The target is a DUF5672 domain-containing protein from Bacteroidota, and the sequence used here may be just one domain of it. Its site consists of an N-terminal β-strand and nearby side chains, many of them aromatic.

Target sequence: MFFIFGINRKPIGKESRKIYRNGSEVNAIITIYRTYFELFFIPLIPLGKKYSIFIPHSDEYFEQNYFSKMPEDLLEICRDVGRKY

Starting design, an 82-residue minibinder: EIYRVDITFIVEDENGKTETIPYTFEAKSPKEIFRKSLAVFKDFFKKVEAAVKAAKAKPNKGGFDWERIQKVTVMIKVVNIN

Predicted structure:
Amino acid sequence: MFFIFGINRKPIGKESRKIYRNGSEVNAIITIYRTYFELFFIPLIPLGKKYSIFIPHSDEYFEQNYFSKMPEDLLEICRDVGRKY
Amino acid sequence: EIYRVDITFIVEDENGKTETIPYTFEAKSPKEIFRKSLAVFKDFFKKVEAAVKAAKAKPNKGGFDWERIQKVTVMIKVVNIN
Repeated sequence: MFFIFGINRKPIGKESRKIYRNGSEVNAIITIYRTYFELFFIPLIPLGKKYSIFIPHSDEYFEQNYFSKMPEDLLEICRDVGRKY
Repeated sequence: EIYRVDITFIVEDENGKTETIPYTFEAKSPKEIFRKSLAVFKDFFKKVEAAVKAAKAKPNKGGFDWERIQKVTVMIKVVNIN
């Protein structure tokens, strides 16, 4: 018996925004992903939008995934940007 | 009946690089397969969480990027070895 399944994500958008961090305005690069459950490599079930944010000024990178969490204030910025996707 | 169960996790980063994490166990029943598989999944998640944490603490040297995981594939093989 052999069974293959997984989770895959695909980028659907990328946005640049200025955000306030530690009292100053810095640039942030937000990537919007759509996530799918796959069975035998076929994407069958959409699991929703996920985000990543990169802040070049401080070399900070955060992802919203099952293995790491994004700070809630940054996640809200990502969700606001992601509303149009 | 005795079953050999192979569970392989294939983790792919955004650059297409892969890391493979294999597990093997034996079981005597479907109930035991399920119980041991849950333990395997828990161990896998803990290993990946630790790898992500370690990658955040040290700069990536151009190897597998645990901070930018794109895909996780699970392959399960069950063979009767009775």

Nothing here is measured in a lab: structures and outcomes alike are computed predictions.

The binder's third strand pairs with target residues Met1 to Arg9 through backbone hydrogen bonds, while its first helix rests against target Phe5 and Phe67. The loop leading into that strand meets target Arg9, Tyr61 and Phe67. Each variant is made from the parent, meaning the best design so far, and compared with it. Residues belong to the binder unless marked as the target's.

Q: Is the E67Y variant predicted to outperform the parent at binding?

A: No, it is predicted to underperform. Loop residue Glu67 only grazes target Tyr61 and Glu63. Tyrosine lies against target Tyr61 and hydrogen-bonds to its backbone, and Val52 gains contact with target Phe67. These added contacts do not explain the decline.

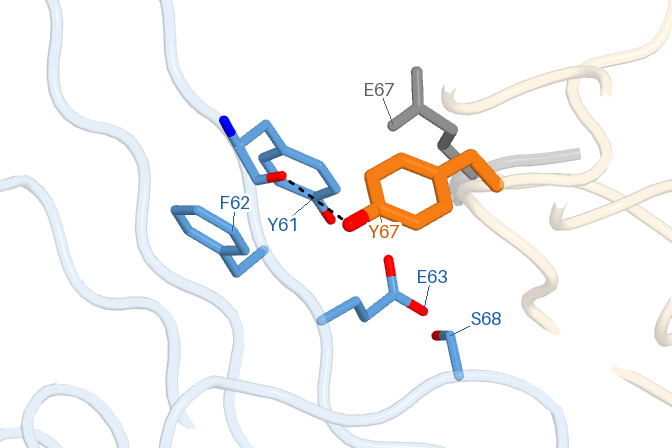
E67Y near target Tyr61 and Glu63, with the old side chain gray, the new one orange and target residues blue. In every panel, a dashed line is a polar contact in that particular model; the text counts only contacts that most of the models share.

Q: Relative to the parent, would I76M be expected to raise or lower binding?

A: Raise it, most likely. Both residues make the third strand's backbone hydrogen bond to target Phe3. Methionine gives up isoleucine's contact with target Phe5, while farther along the strand Gln70 gains hydrogen bonds to target Arg9. A flexible, unbranched side chain may let the strand settle better. This variant becomes the parent.

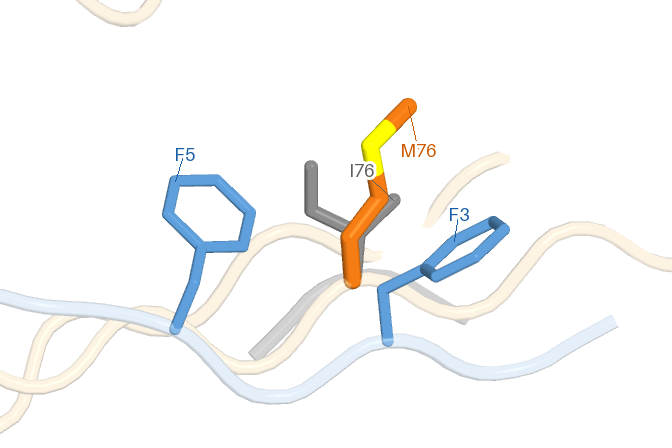
I76M beside target Phe3 and Phe5.

Q: Does the V52L+K71D+K77N variant lose predicted affinity?

A: Yes, a great deal is predicted to be lost, and the binder cannot be placed reliably. In the parent, helix residue Val52 skims target Phe67 and Ser68, and strand residues Lys71 and Lys77 contact target Asn8 and Phe2, respectively. Asp71 might be repelled by target Glu38, but the three effects cannot be separated.

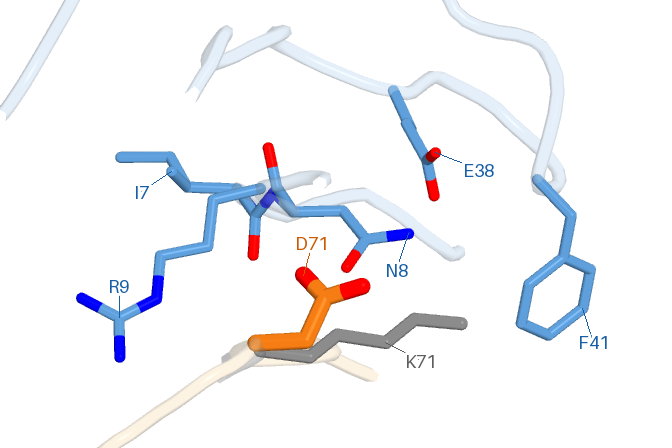
K71D, laid onto the parent's pose, near target Asn8 and Glu38.

Q: What happens to predicted binding in the Q70D variant?

A: It likely goes down. At the start of the third strand, Gln70 makes several hydrogen bonds with target Arg9. Aspartate keeps the backbone pairing but trades the others for packing and a salt bridge with that arginine. Charge attraction may not make up for glutamine's longer reach.

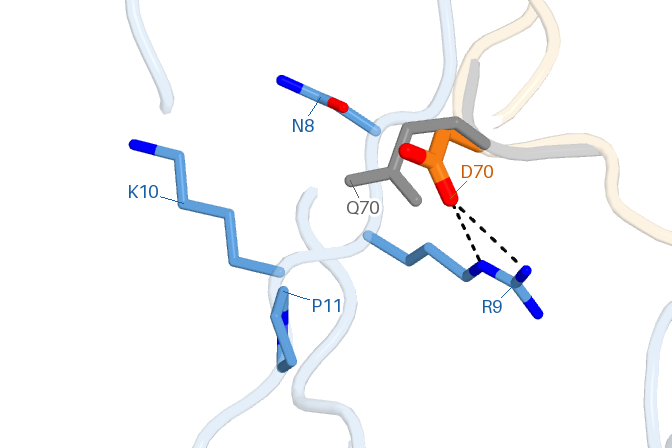
Q70D beside target Asn8 and Arg9.

Q: Is the R68W variant expected to bind better than the parent?

A: No, it is expected to bind far worse. Loop residue Arg68 lies against target Tyr61, and with tryptophan no dependable complex emerges. Arginine suits an aromatic neighbour with an acid, target Glu63, nearby, and a bulky neutral ring may be a poor substitute.

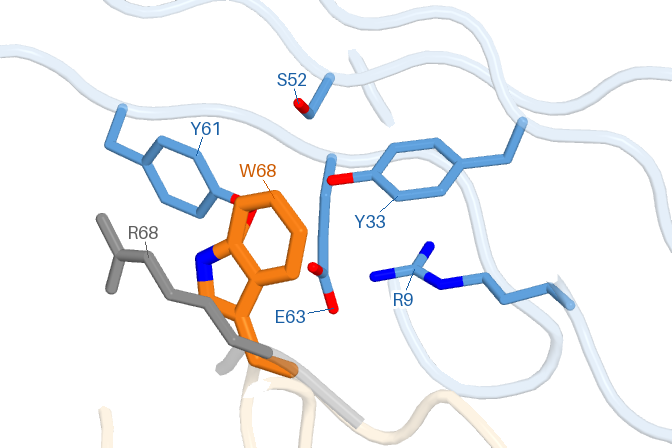
R68W among target Arg9, Tyr33, Tyr61 and Glu63.

Q: Would K71I be expected to raise or lower binding relative to the parent?

A: Lower it, most likely, and by a lot. Isoleucine touches target Asn8 as lysine does, but neighbouring Gln70 loses a hydrogen bond to target Arg9. With target Glu38 close by, this strand position probably prefers a long, positive side chain to a branched hydrocarbon.

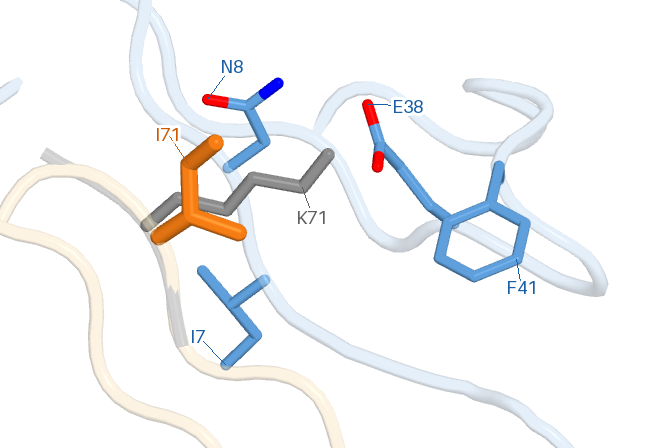
K71I near target Asn8 and Glu38.

Q: Is the R68D variant predicted to lose affinity for the target?

A: Yes, the predicted loss is large, and the binder's placement becomes uncertain. Aspartate is probably too short to cover target Tyr61 as Arg68 does, and it may repel target Glu63. Neither a large aromatic nor a small acid stands in for this arginine.

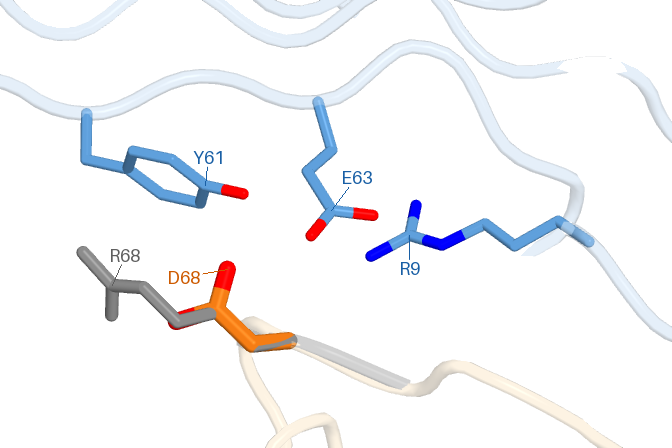
R68D, laid onto the parent's pose, near target Arg9, Tyr61 and Glu63.

Q: What happens to modelled binding in the V52T+R68G+V78P variant?

A: It likely falls sharply, with no trustworthy arrangement to inspect. Val52 is marginal to the parent's interface, but glycine removes the side chain that meets target Tyr61. Proline lacks an amide hydrogen and could disrupt the backbone pairing of Val78 with target Met1. No single substitution can be assigned the blame.

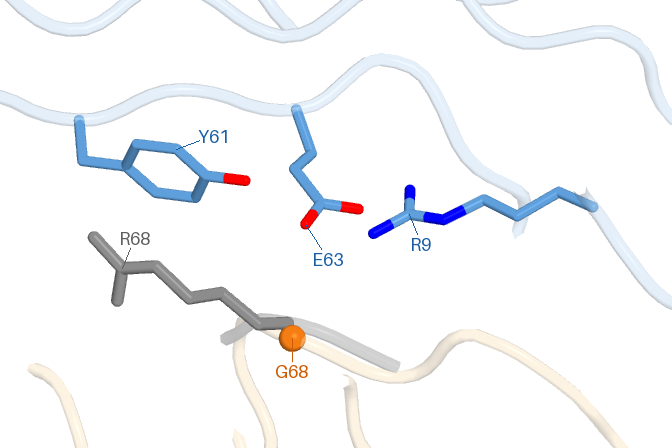
R68G, overlaid on the parent's pose, with target Arg9, Tyr61 and Glu63.

Q: Does the Q70Y variant outperform the parent in predicted binding?

A: No, it falls far short. Tyrosine keeps the backbone pairing and presses against target Arg9 and Tyr33, but glutamine's extra hydrogen bonds disappear. Glu14, in a binder loop, also loses its salt bridge to target Arg9 and its hydrogen bond to target Tyr33. The ring appears to displace a useful polar network.

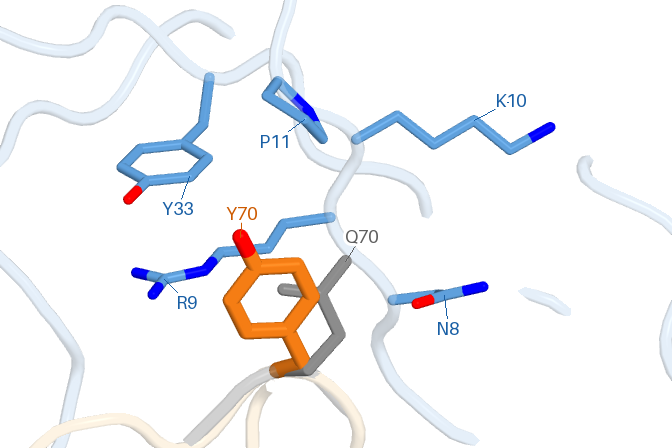
Q70Y beside target Arg9 and Tyr33.

Q: Compared with the parent, is K77E expected to raise or lower binding?

A: Neither; it would likely leave binding unchanged. Both side chains lie against target Phe2, which suggests that charge matters little at this strand position. The parent keeps Lys77.

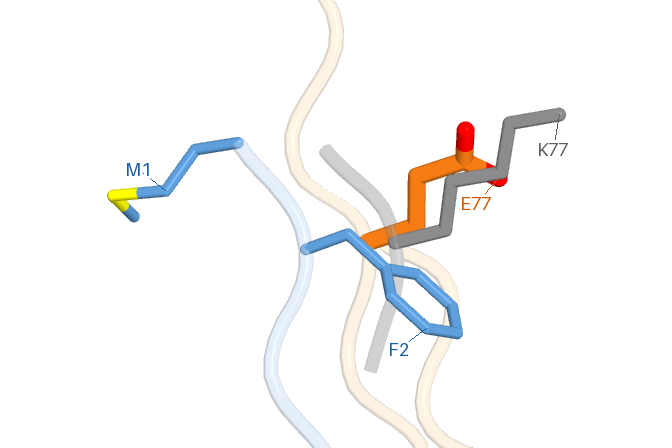
K77E beside target Met1 and Phe2.

Q: Does the Q70K variant lose computed affinity?

A: No, computed affinity is about preserved. Lysine retains the backbone pairing with target Arg9 and exchanges glutamine's other hydrogen bonds for one to target Asn8. A long, flexible polar side chain seems acceptable here, though Gln70 stays in the parent.

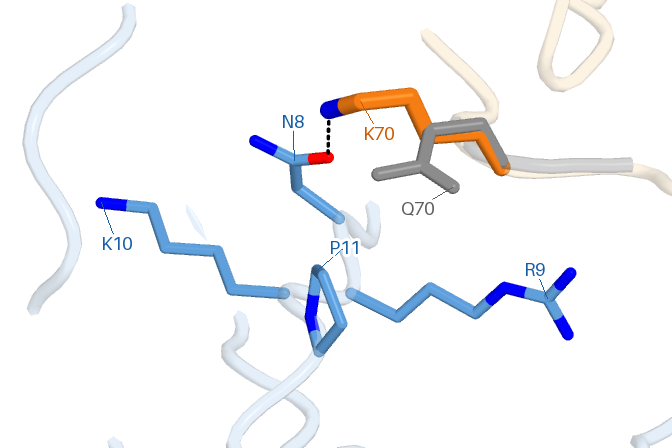
Q70K beside target Asn8 and Arg9.

Q: What is predicted to happen to binding in the I69H variant?

A: It likely drops steeply, and no convincing bound structure results. Loop residue Ile69 hydrogen-bonds through its backbone to target Arg9 and nestles against target Phe67. The more polar histidine probably fits poorly in the hydrophobic cluster around that ring.

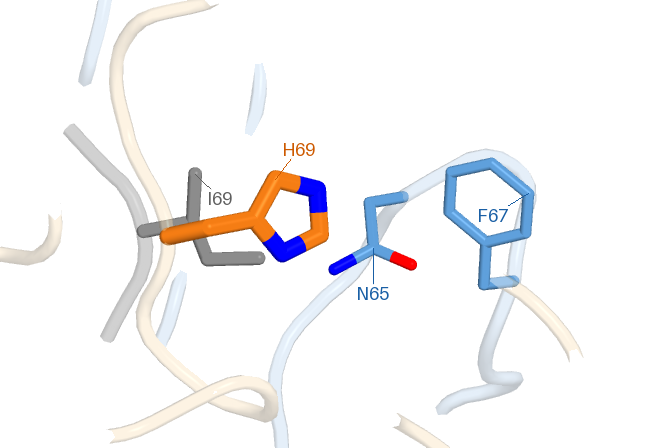
I69H near target Asn65 and Phe67.

Q: Is the V48L variant predicted to outperform the parent at binding?

A: No, it underperforms by a wide margin. Leucine still reaches target Phe67 from the first helix, but Ile69 loses its contact with that ring, and Gln70 loses its extra hydrogen bonds to target Arg9. One added carbon may be enough to crowd the cluster and shift the loop.

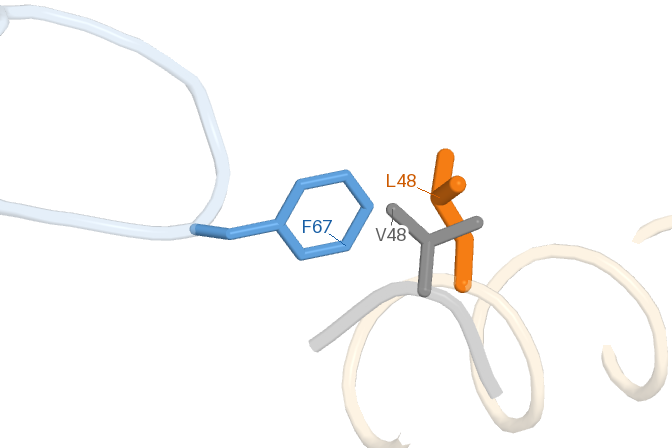
V48L beside target Phe67.

Q: Relative to the parent, would K71R be expected to raise or lower binding?

A: Raise it, most likely. In this parent, Lys71 contacts target Asn8 but lacks the salt bridge to target Glu38 seen in the starting design. Arginine makes both contacts, plausibly because its longer side chain and broad charged group reach the acid more easily. K71R joins I76M in the parent.

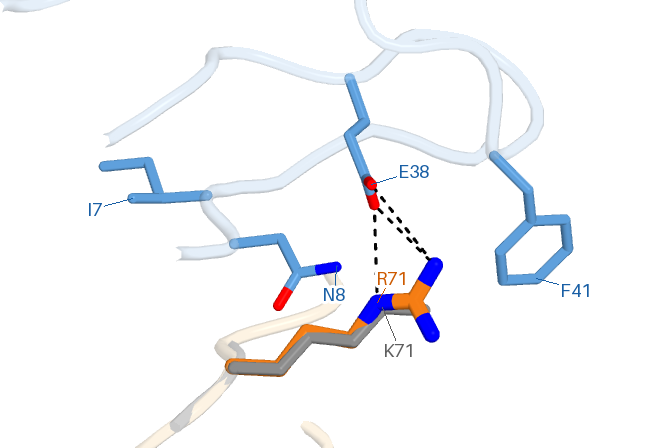
K71R near target Asn8 and Glu38.

Q: Is the E67Q+R68Q+R71A variant expected to lose affinity?

A: Yes, a loss is predicted. Gln67 stays at the fringe, Gln68 still meets target Tyr61, and Gln70 gains packing against target Arg9. Ala71 touches target Asn8 but cannot bridge to target Glu38. That missing salt bridge is a plausible contributor, although it is not tested alone here.

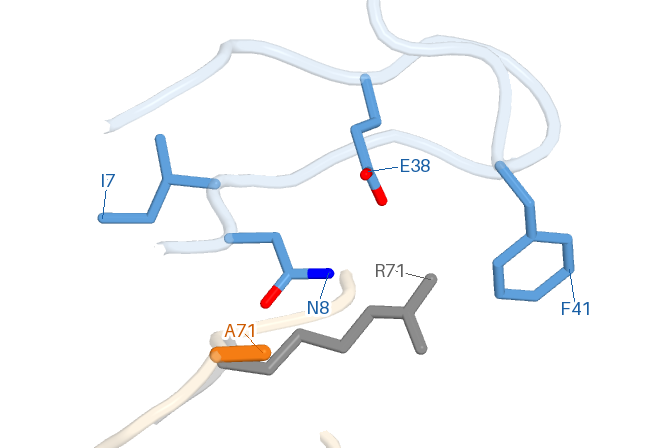
R71A near target Asn8 and Glu38.

Q: What happens to predicted binding in the E49K+K77G+V78I variant?

A: It likely goes up. On the first helix, Glu49 hardly reaches target Tyr66 and Phe67, whereas lysine lies against the latter, perhaps using its long hydrocarbon stem. In the strand, Gly77 gives up most of the contact with target Phe2, and Ile78 keeps valine's backbone bond and packing with target Met1. The gain belongs to the set, and all three pass into the parent.

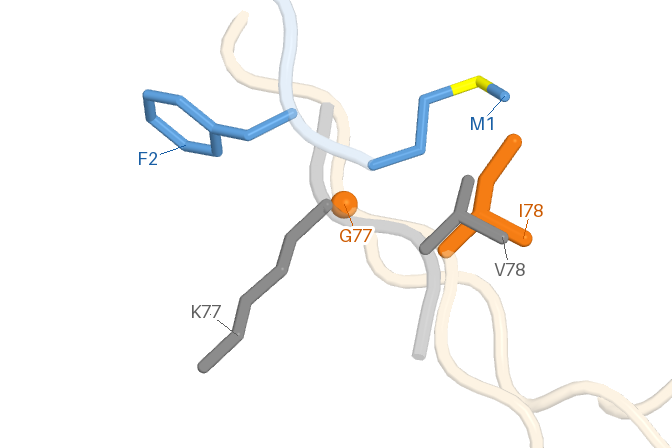
V78I and K77G beside target Met1 and Phe2.

Q: Does the R68G+R71K+V72I variant surpass the parent in modelled binding?

A: No, it does far worse. Gly68 loses the contact with target Tyr61, and Lys71 loses the salt bridge to target Glu38. In the strand, Ile72 keeps valine's backbone bond to target Ile7 and contact with target Phe67, but no longer packs against target Ile7. The earlier comparison at position 71 suggests that lysine accounts for some of the drop.

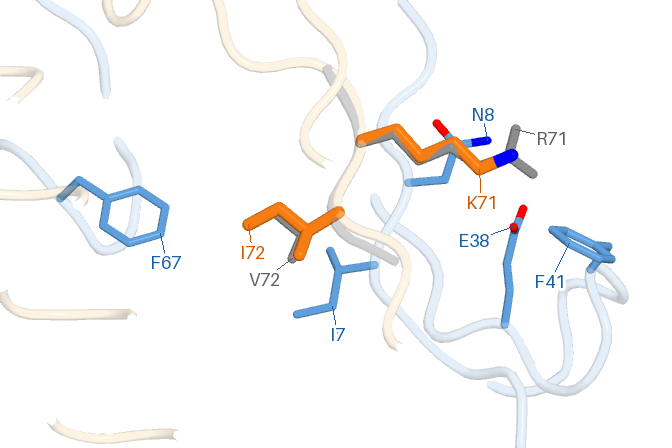
V72I and R71K among target Ile7, Asn8, Glu38 and Phe67.

Q: Would E67D+Q70I+R71W be expected to raise or lower binding relative to the parent?

A: Lower it greatly, most likely, and the modelled complex is too uncertain to read. Glu67 is peripheral in the parent, but Gln70 hydrogen-bonds to target Arg9 and Arg71 pairs with target Glu38. Two hydrophobic replacements probably suit this polar patch badly, though each substitution's share is unknown.

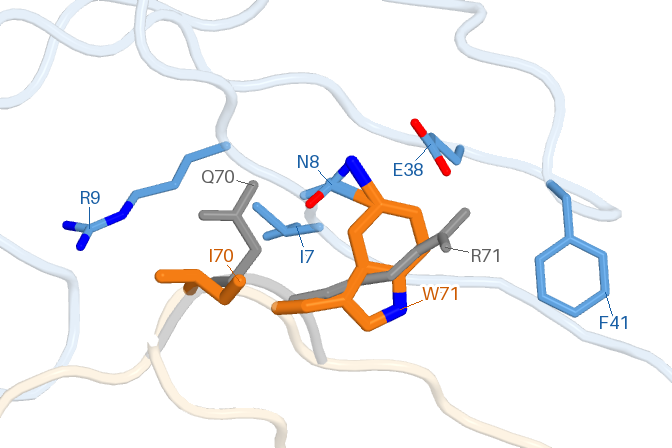
R71W and Q70I near target Asn8, Arg9 and Glu38.

The best design overall is E49K+K71R+I76M+K77G+V78I. It is predicted to bind far better than the start, with a confidently modelled interface.

Final sequence: EIYRVDITFIVEDENGKTETIPYTFEAKSPKEIFRKSLAVFKDFFKKVKAAVKAAKAKPNKGGFDWERIQRVTVMMGIVNIN

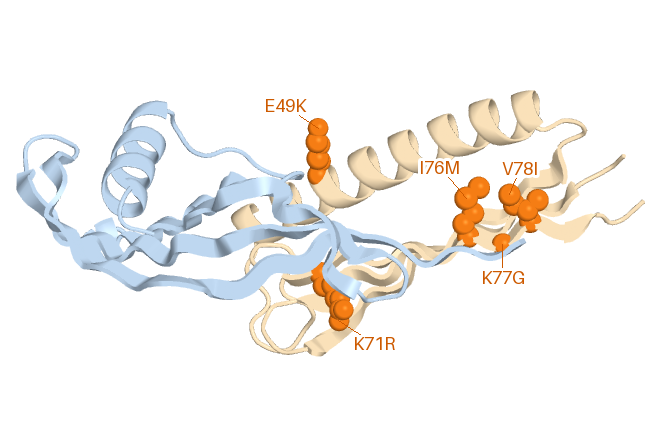
The whole final complex, with the target pale blue, the binder pale orange and side chains that differ from the start as orange spheres.

The predictions favor a binder that pairs with the target's first strand, using the backbones of positions 70, 72, 74, 76 and 78 to bond with target Arg9, Ile7, Phe5, Phe3 and Met1. Along the hydrophobic stretch, they prefer methionine to isoleucine at 76 and accept valine or isoleucine at 78, while position 77 tolerates either charge. At the polar end, they favor long side chains: arginine at 68 against target Tyr61, glutamine or lysine at 70, and arginine at 71 to reach target Glu38, with room left for Glu14 to meet target Arg9 and Tyr33.

They also favor a close fit around target Phe67, supplied by Phe44, Phe45, Val48, Lys49, Ile69 and Val72. They argue against leucine at 48, tyrosine at 67, tryptophan or aspartate at 68, histidine at 69, aspartate or tyrosine at 70, and losing the positive charge at 71. An added contact is no guarantee of better predicted binding, especially when it costs a neighbouring residue its own.